User: What surface does this minibinder cover on its target, a DNA-binding transcriptional regulator of the MerR family?

Target: MRIGELATRTGASVRSIRYYESQGLLEANRTSSGQRVFDARAVERVALIRRLLDAGLGSRAILDVLPCLTDPTLRTPYLARRLGEERARILAEADQLTRTAAALERVIVDLAAVPEKIPSDRQGIEP

Starting binder: HRRLTRRELREALRELRRDGLQLYRDNLGGRRLVSPRMAARIRREFHAFVEFFIEDADILSPRDQRWIRRQGDLALEEFEEAAAR

Structure prediction before any mutation:
Amino acid sequence: MRIGELATRTGASVRSIRYYESQGLLEANRTSSGQRVFDARAVERVALIRRLLDAGLGSRAILDVLPCLTDPTLRTPYLARRLGEERARILAEADQLTRTAAALERVIVDLAAVPEKIPSDRQGIEP
Amino acid sequence: HRRLTRRELREALRELRRDGLQLYRDNLGGRRLVSPRMAARIRREFHAFVEFFIEDADILSPRDQRWIRRQGDLALEEFEEAAAR
Repeated sequence: MRIGELATRTGASVRSIRYYESQGLLEANRTSSGQRVFDARAVERVALIRRLLDAGLGSRAILDVLPCLTDPTLRTPYLARRLGEERARILAEADQLTRTAAALERVIVDLAAVPEKIPSDRQGIEP
Repeated sequence: HRRLTRRELREALRELRRDGLQLYRDNLGGRRLVSPRMAARIRREFHAFVEFFIEDADILSPRDQRWIRRQGDLALEEFEEAAAR
């Protein structure tokens, strides 16, 4: 299929598809006139690229896993391990952020407990 | 090497913003908030897209390239502000 049809079928812009190709995430064949032609698997490949971006992988991380997807002998154990490692790292980061938010909440609560110790006559003087 | 006309620059800006917004949204996904690490990754992807846009636009003067990079930075700030709402 031509790049315009691929864009229509995937909802990606023509420029995004060219960008993915330039990053090595997607391959196109060329006609004798030099025009890009994609096979039917390209639709699923663009959808996969966009899902991996949505999951938080950058283009370099996607390149790291894509050889597994194109070589069936590497496909399942390697891909599962790489994605599992990335998921574990994300979960550890989320846990750390949760701990930070809880610590900040405690500071906020502690600061809110101070106002009753400030005499109002000192604050009530108007210039 | 040739400079773009004002009309060509306006067209380039429209395309940069349209396609850039799609790339940004694809990288952001359904997230309302992003960690600093994720935000940096999204920014790196967006800047790589802007460099590709310049290369894909074919022959541009150094002045037009600098202008397009600046417009990319401004668009990214706008997209980030919109996503934070």

Advisor: Two binder helices and their connecting loop cover a mostly helical surface: the target's stretch from G11 to Q23, its helix and loop from R50 to S59, and an edge around R89 and E93. All structures and outcomes here come from a prediction model, so real binding may differ.

User: Each variant is compared with the parent, the best design so far. What does R37->T + F52->T do?

Advisor: Predicted affinity falls sharply, and the variant cannot be placed reliably. In the parent, binder R37 lies against target R89 and E93, while F52 covers target R18, Y19 and S22. Losing that broad aromatic surface could be costly, but the two edits cannot be separated.

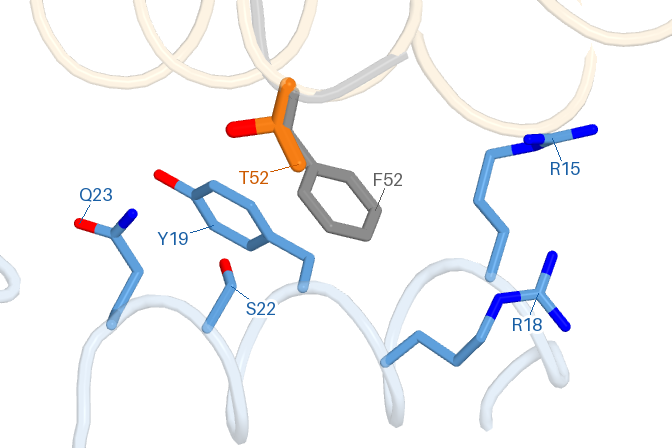
F52->T, laid onto the parent's pose near target R15, R18, Y19 and S22, with the old side chain gray, the new one orange and target residues blue. The close-ups each come from a single predicted structure, whose polar contacts are dashed; some don't hold up in repeat predictions, and the text doesn't count them.

User: What about D26->S?

Advisor: It is predicted to bind worse. The first-helix aspartate forms a salt bridge with target R50, whereas serine only grazes R50, L53 and D54. It seems too small to offer another contact in exchange.

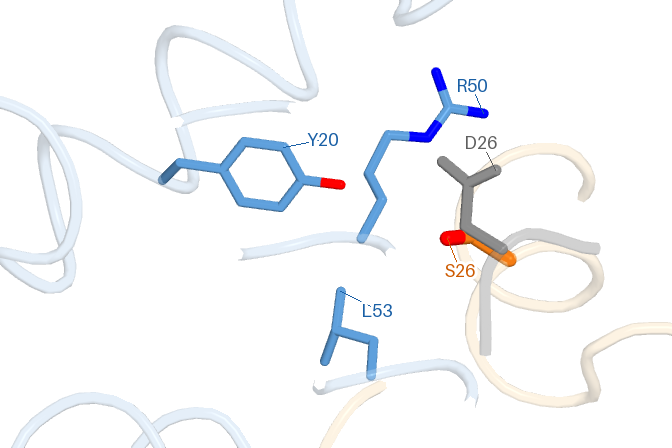
D26->S beside target Y20, R50 and L53.

User: And next door, N27->M?

Advisor: Predicted affinity rises. Asparagine hardly reaches target L53, but methionine settles against it, probably because a long, nonpolar side chain suits an exposed leucine. Binder D19 also gains a hydrogen bond to target S13. This variant becomes the parent.

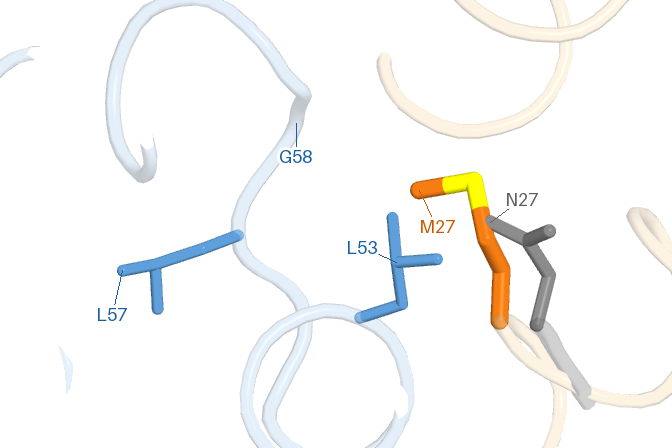
N27->M with target L53, L57 and G58.

User: How does D26->T fare?

Advisor: Predicted affinity is essentially unchanged, so the parent stays. Threonine gives up the salt bridge to target R50 and a backbone hydrogen bond with D54, but rests against L53. Its methyl group, which serine lacks, may compensate.

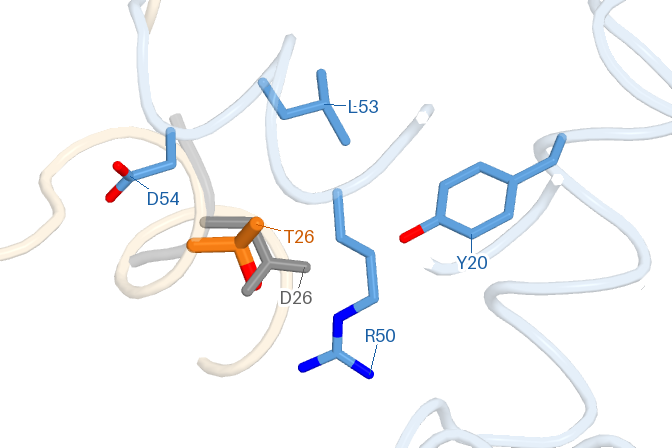
D26->T among target Y20, R50, L53 and D54.

User: What happens with R31->D + F52->Y?

Advisor: The pair is predicted to destabilize the complex greatly. Binder R31, in the loop, hydrogen-bonds to the backbone of target D54 and A55. Aspartate keeps no lasting contact and may be repelled by D54, although binder R32 now engages that residue. Tyrosine retains target R18, Y19 and S22 but loses R15. Either edit could be responsible.

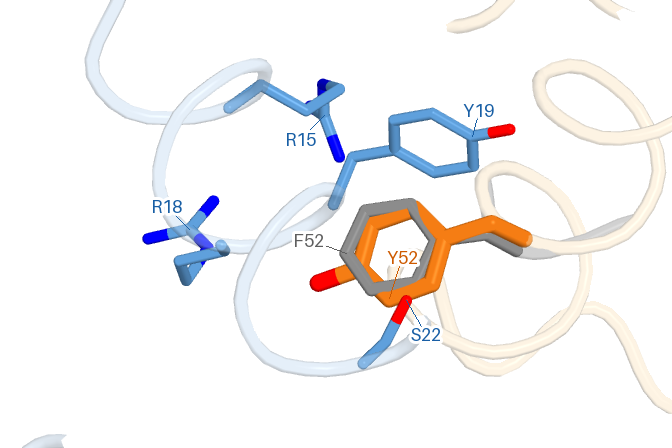
F52->Y against target R15, R18, Y19 and S22.

User: And M38->R, on the second helix?

Advisor: Predicted affinity falls. Methionine lies over target G56, where the lack of a side chain exposes the backbone. Arginine bonds to the backbone of target D54 instead, and binder R31 loses its bond to A55. An uncharged cover appears to suit this spot better.

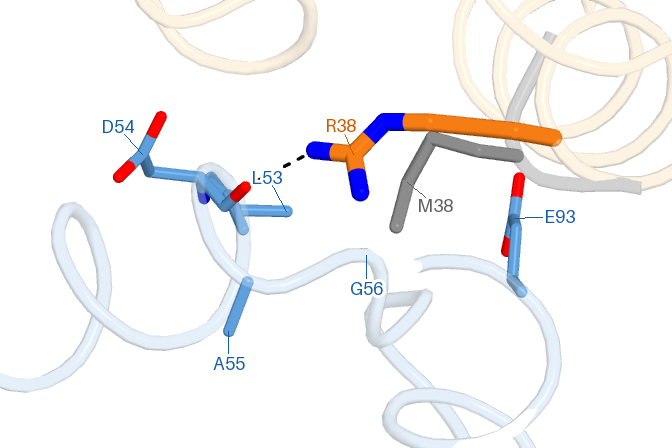
M38->R near target D54, A55 and G56.

User: What about M38->K?

Advisor: It is predicted to bind far worse, with no dependable binding arrangement. This again suggests that positive charge is a poor substitute for methionine over target G56, though the contacts do not explain why lysine costs more than arginine.

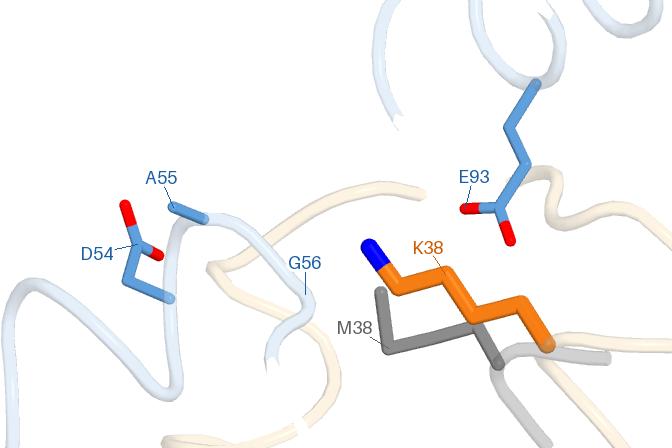
M38->K near target D54, A55, G56 and E93.

User: What does Q22->E + A48->S do?

Advisor: Together they are predicted to stabilize the complex. Glutamate keeps glutamine's hydrogen bonds to target S13 and S16, lets go of G11 and A12, and adds a salt bridge with R50. On the second helix, serine hydrogen-bonds to target Y19, which alanine only brushes. Both plausibly help, but neither is tested alone. The new parent carries both, along with M27.

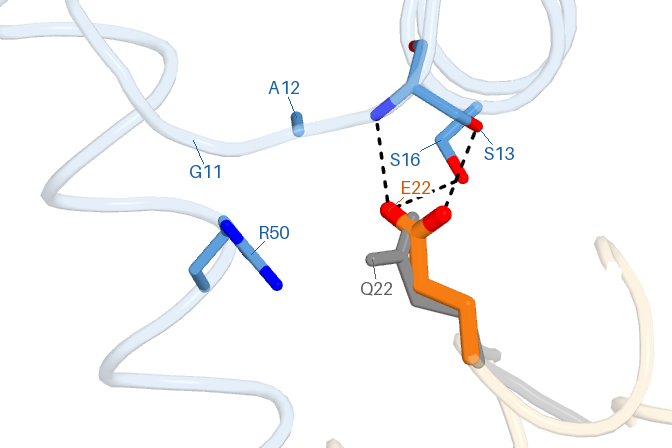
Q22->E with target G11, A12, S13, S16 and R50.

User: How about R41->Q + E45->F?

Advisor: Predicted affinity drops steeply, and no trustworthy pose emerges. In the parent, binder R41 pairs with target E86, while E45 lies along G58 and hydrogen-bonds to Y19 and to both the side chain and backbone of S59. A phenyl ring cannot make those bonds, though the paired edits leave the cause uncertain.

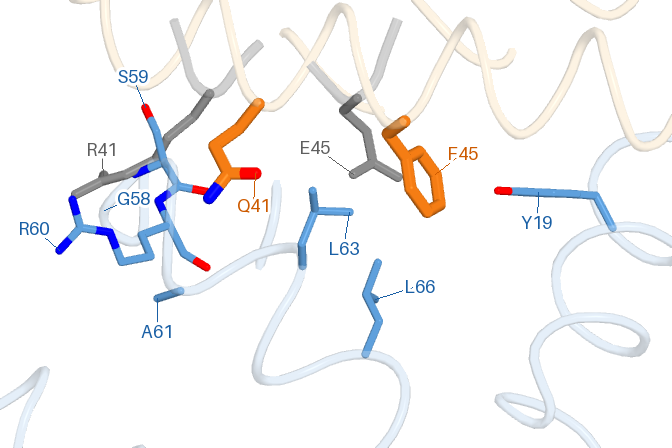
R41->Q + E45->F near target Y19, G58, S59 and R60.

User: And E22->T + M27->V?

Advisor: This variant is predicted to bind much worse. Threonine loses glutamate's hold on target S13, S16 and R50, and valine scarcely meets L53. Both replacements probably lack the reach, and each one's share of the loss is unknown.

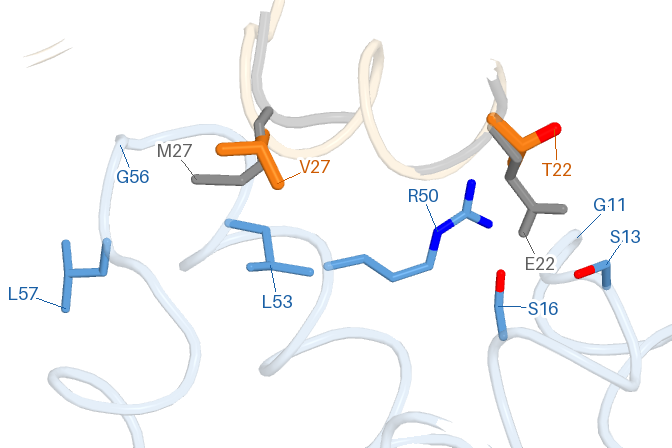
E22->T + M27->V with target S13, S16, R50 and L53.

User: What is the effect of F52->M?

Advisor: It is predicted to destabilize the complex severely. The binder's phenylalanine spans target R15, R18, Y19 and S22, while methionine reaches only R15 and Y19. Farther off, binder E22 loses target R50 and M27 leaves L53. Being hydrophobic seems insufficient here: the flat ring may help seat the whole binder.

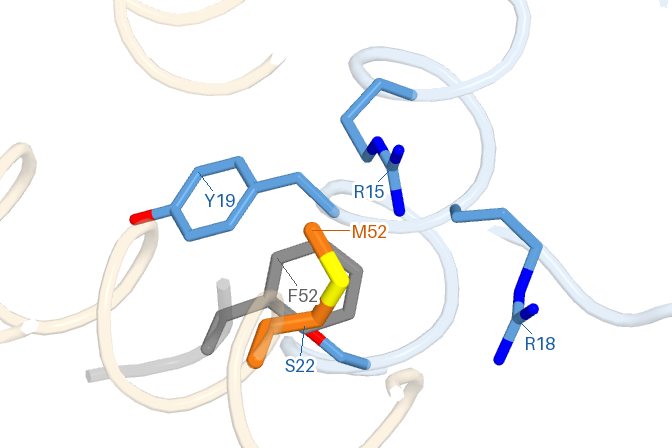
F52->M against target R15, R18, Y19 and S22.

User: What about E45->D?

Advisor: The variant is predicted to bind worse. Aspartate still bonds to target S59, but its bond to Y19 now involves backbone, and the close fit against Y19, G58 and S59 is gone. Since the charge is the same, glutamate's extra carbon probably matters.

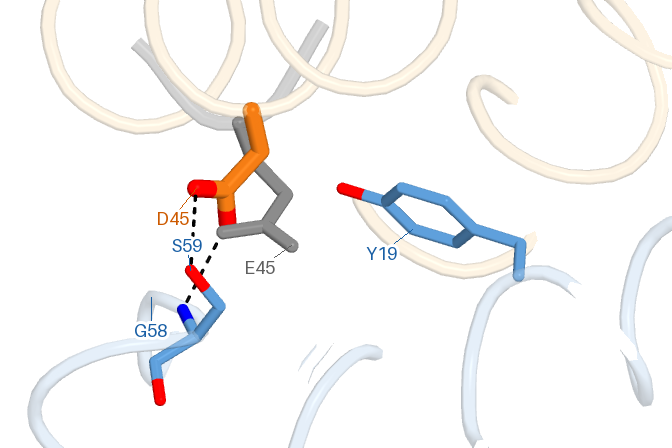
E45->D with target Y19, G58 and S59.

User: And R41->S?

Advisor: Predicted affinity holds about level, and the parent is kept. Serine merely skims target G56 and G58. Losing the salt bridge to target E86 may be offset by removing a positive charge beside R89. This makes E45->F the likelier cause of the earlier pair's loss, although R41->Q is not tested alone.

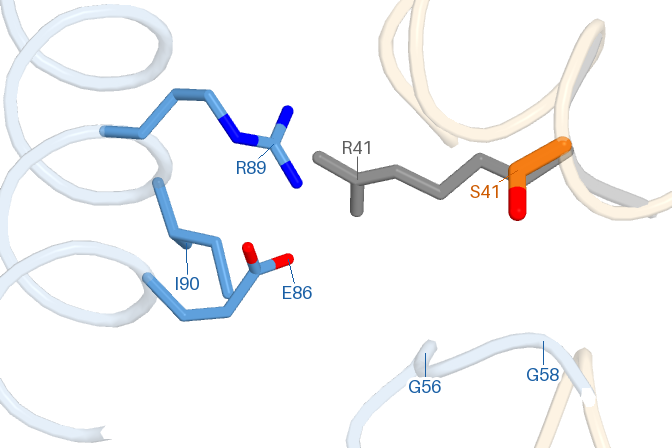
R41->S near target G56, G58, E86 and R89.

User: How does R31->K compare?

Advisor: It is predicted to bind about as well and is not carried forward. Lysine keeps the hydrogen bond to the backbone of target D54 and drops the one to A55. A long, positive donor seems sufficient at this helix end.

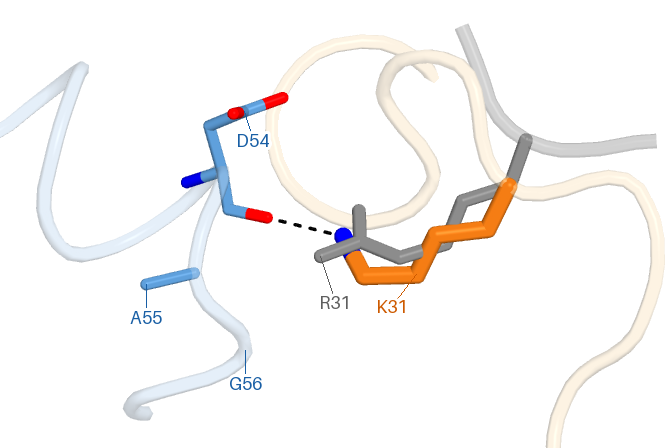
R31->K beside target D54, A55 and G56.

User: What does D26->L do?

Advisor: The predicted stability of the complex hardly moves, so aspartate stays. Leucine replaces the polar bonds to target R50 and D54 with packing against R50 and L53, and binder S48 gains a hydrogen bond to target Q23. As with threonine, nonpolar contact apparently stands in for the salt bridge.

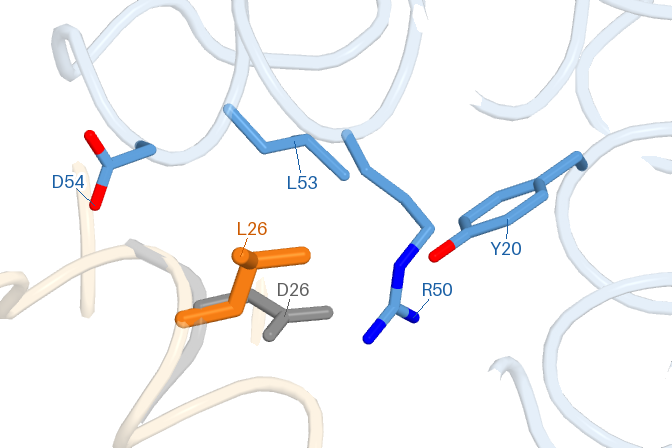
D26->L among target Y20, R50, L53 and D54.

User: And M27->H?

Advisor: Predicted affinity falls. Histidine still meets target L53, but binder D26, M38 and E45 lose contacts with target D54, G56 and Y19, respectively, despite some gains along the first helix. The rigid, more polar ring may fit less comfortably than flexible methionine.

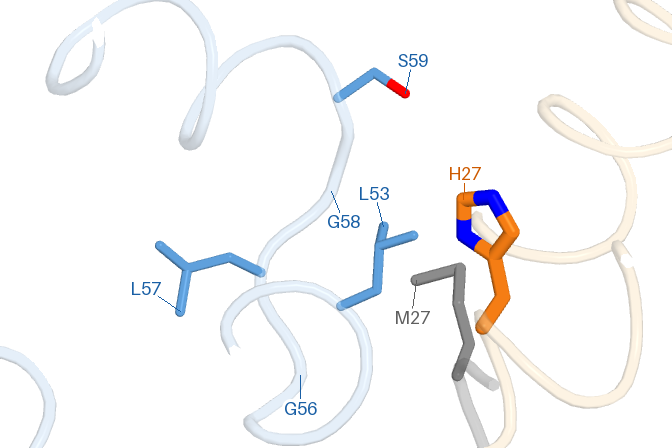
M27->H with target L53, G56 and L57.

User: What about M27->F + E45->Q?

Advisor: These edits are predicted to destabilize the complex heavily, leaving its arrangement uncertain. Phenylalanine may be too bulky beside target L53, and glutamine removes the charge that probably strengthens the bonds to target Y19 and S59. Neither explanation is isolated.

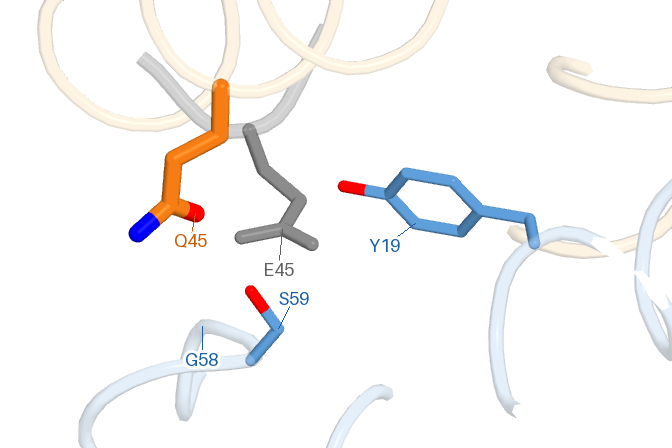
E45->Q, laid onto the parent's pose beside target Y19, G58 and S59.

User: And P36->Y?

Advisor: Predicted affinity stays much the same, as does the parent. At the start of the binder's second helix, neither proline nor tyrosine makes a persistent target contact, which probably explains the tolerance.

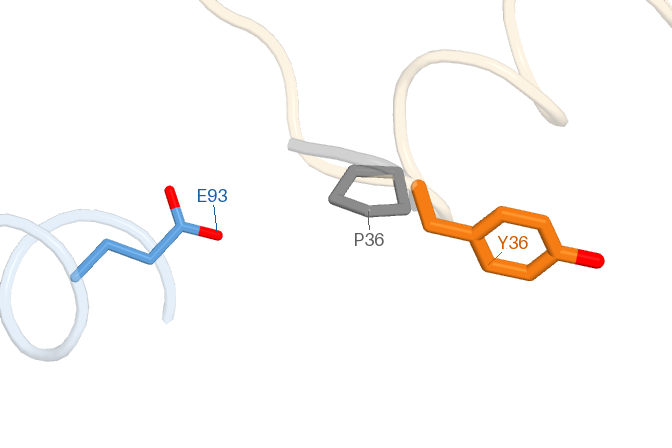
P36->Y with target E93.

User: Which design comes out best overall?

Advisor: The one carrying Q22->E + N27->M + A48->S. It is predicted to bind far better than the starting design, with a confidently modelled interface.

Final binder: HRRLTRRELREALRELRRDGLELYRDMLGGRRLVSPRMAARIRREFHSFVEFFIEDADILSPRDQRWIRRQGDLALEEFEEAAAR

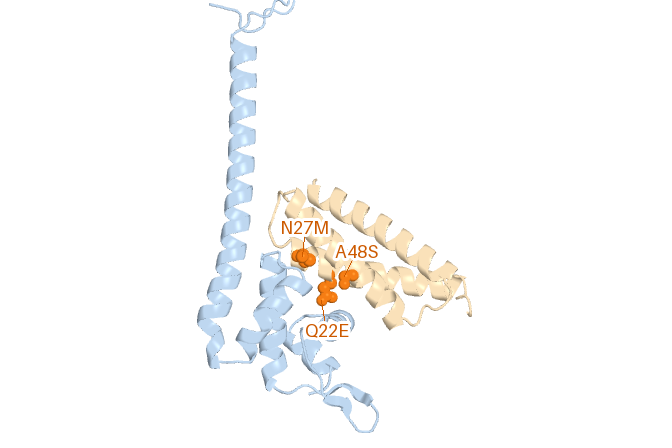
The final complex, with the target pale blue, the binder pale orange and the side chains that differ from the start as orange spheres.

User: So what does this target want from a binder?

Advisor: The predictions favor phenylalanine at binder position 52, spread across target R15, R18, Y19 and S22, and a full-length glutamate at 45 for target Y19 and S59. They favor methionine at 27 against target L53 and at 38 over G56. Glutamate at 22, reaching target S13, S16 and R50, and serine at 48, bonding to Y19, are supported as a pair. Binder E15, D19, F49, F53 and D56 surround target R15 with acidic and aromatic groups, though none is varied.

There is more freedom at binder position 26, where aspartate, threonine and leucine all serve. Position 31 accepts arginine or lysine, 41 tolerates serine, and 36 tolerates tyrosine. The predictions argue against positive charge at 38, serine at 26, histidine at 27, shortening the acid at 45, and giving up the ring at 52.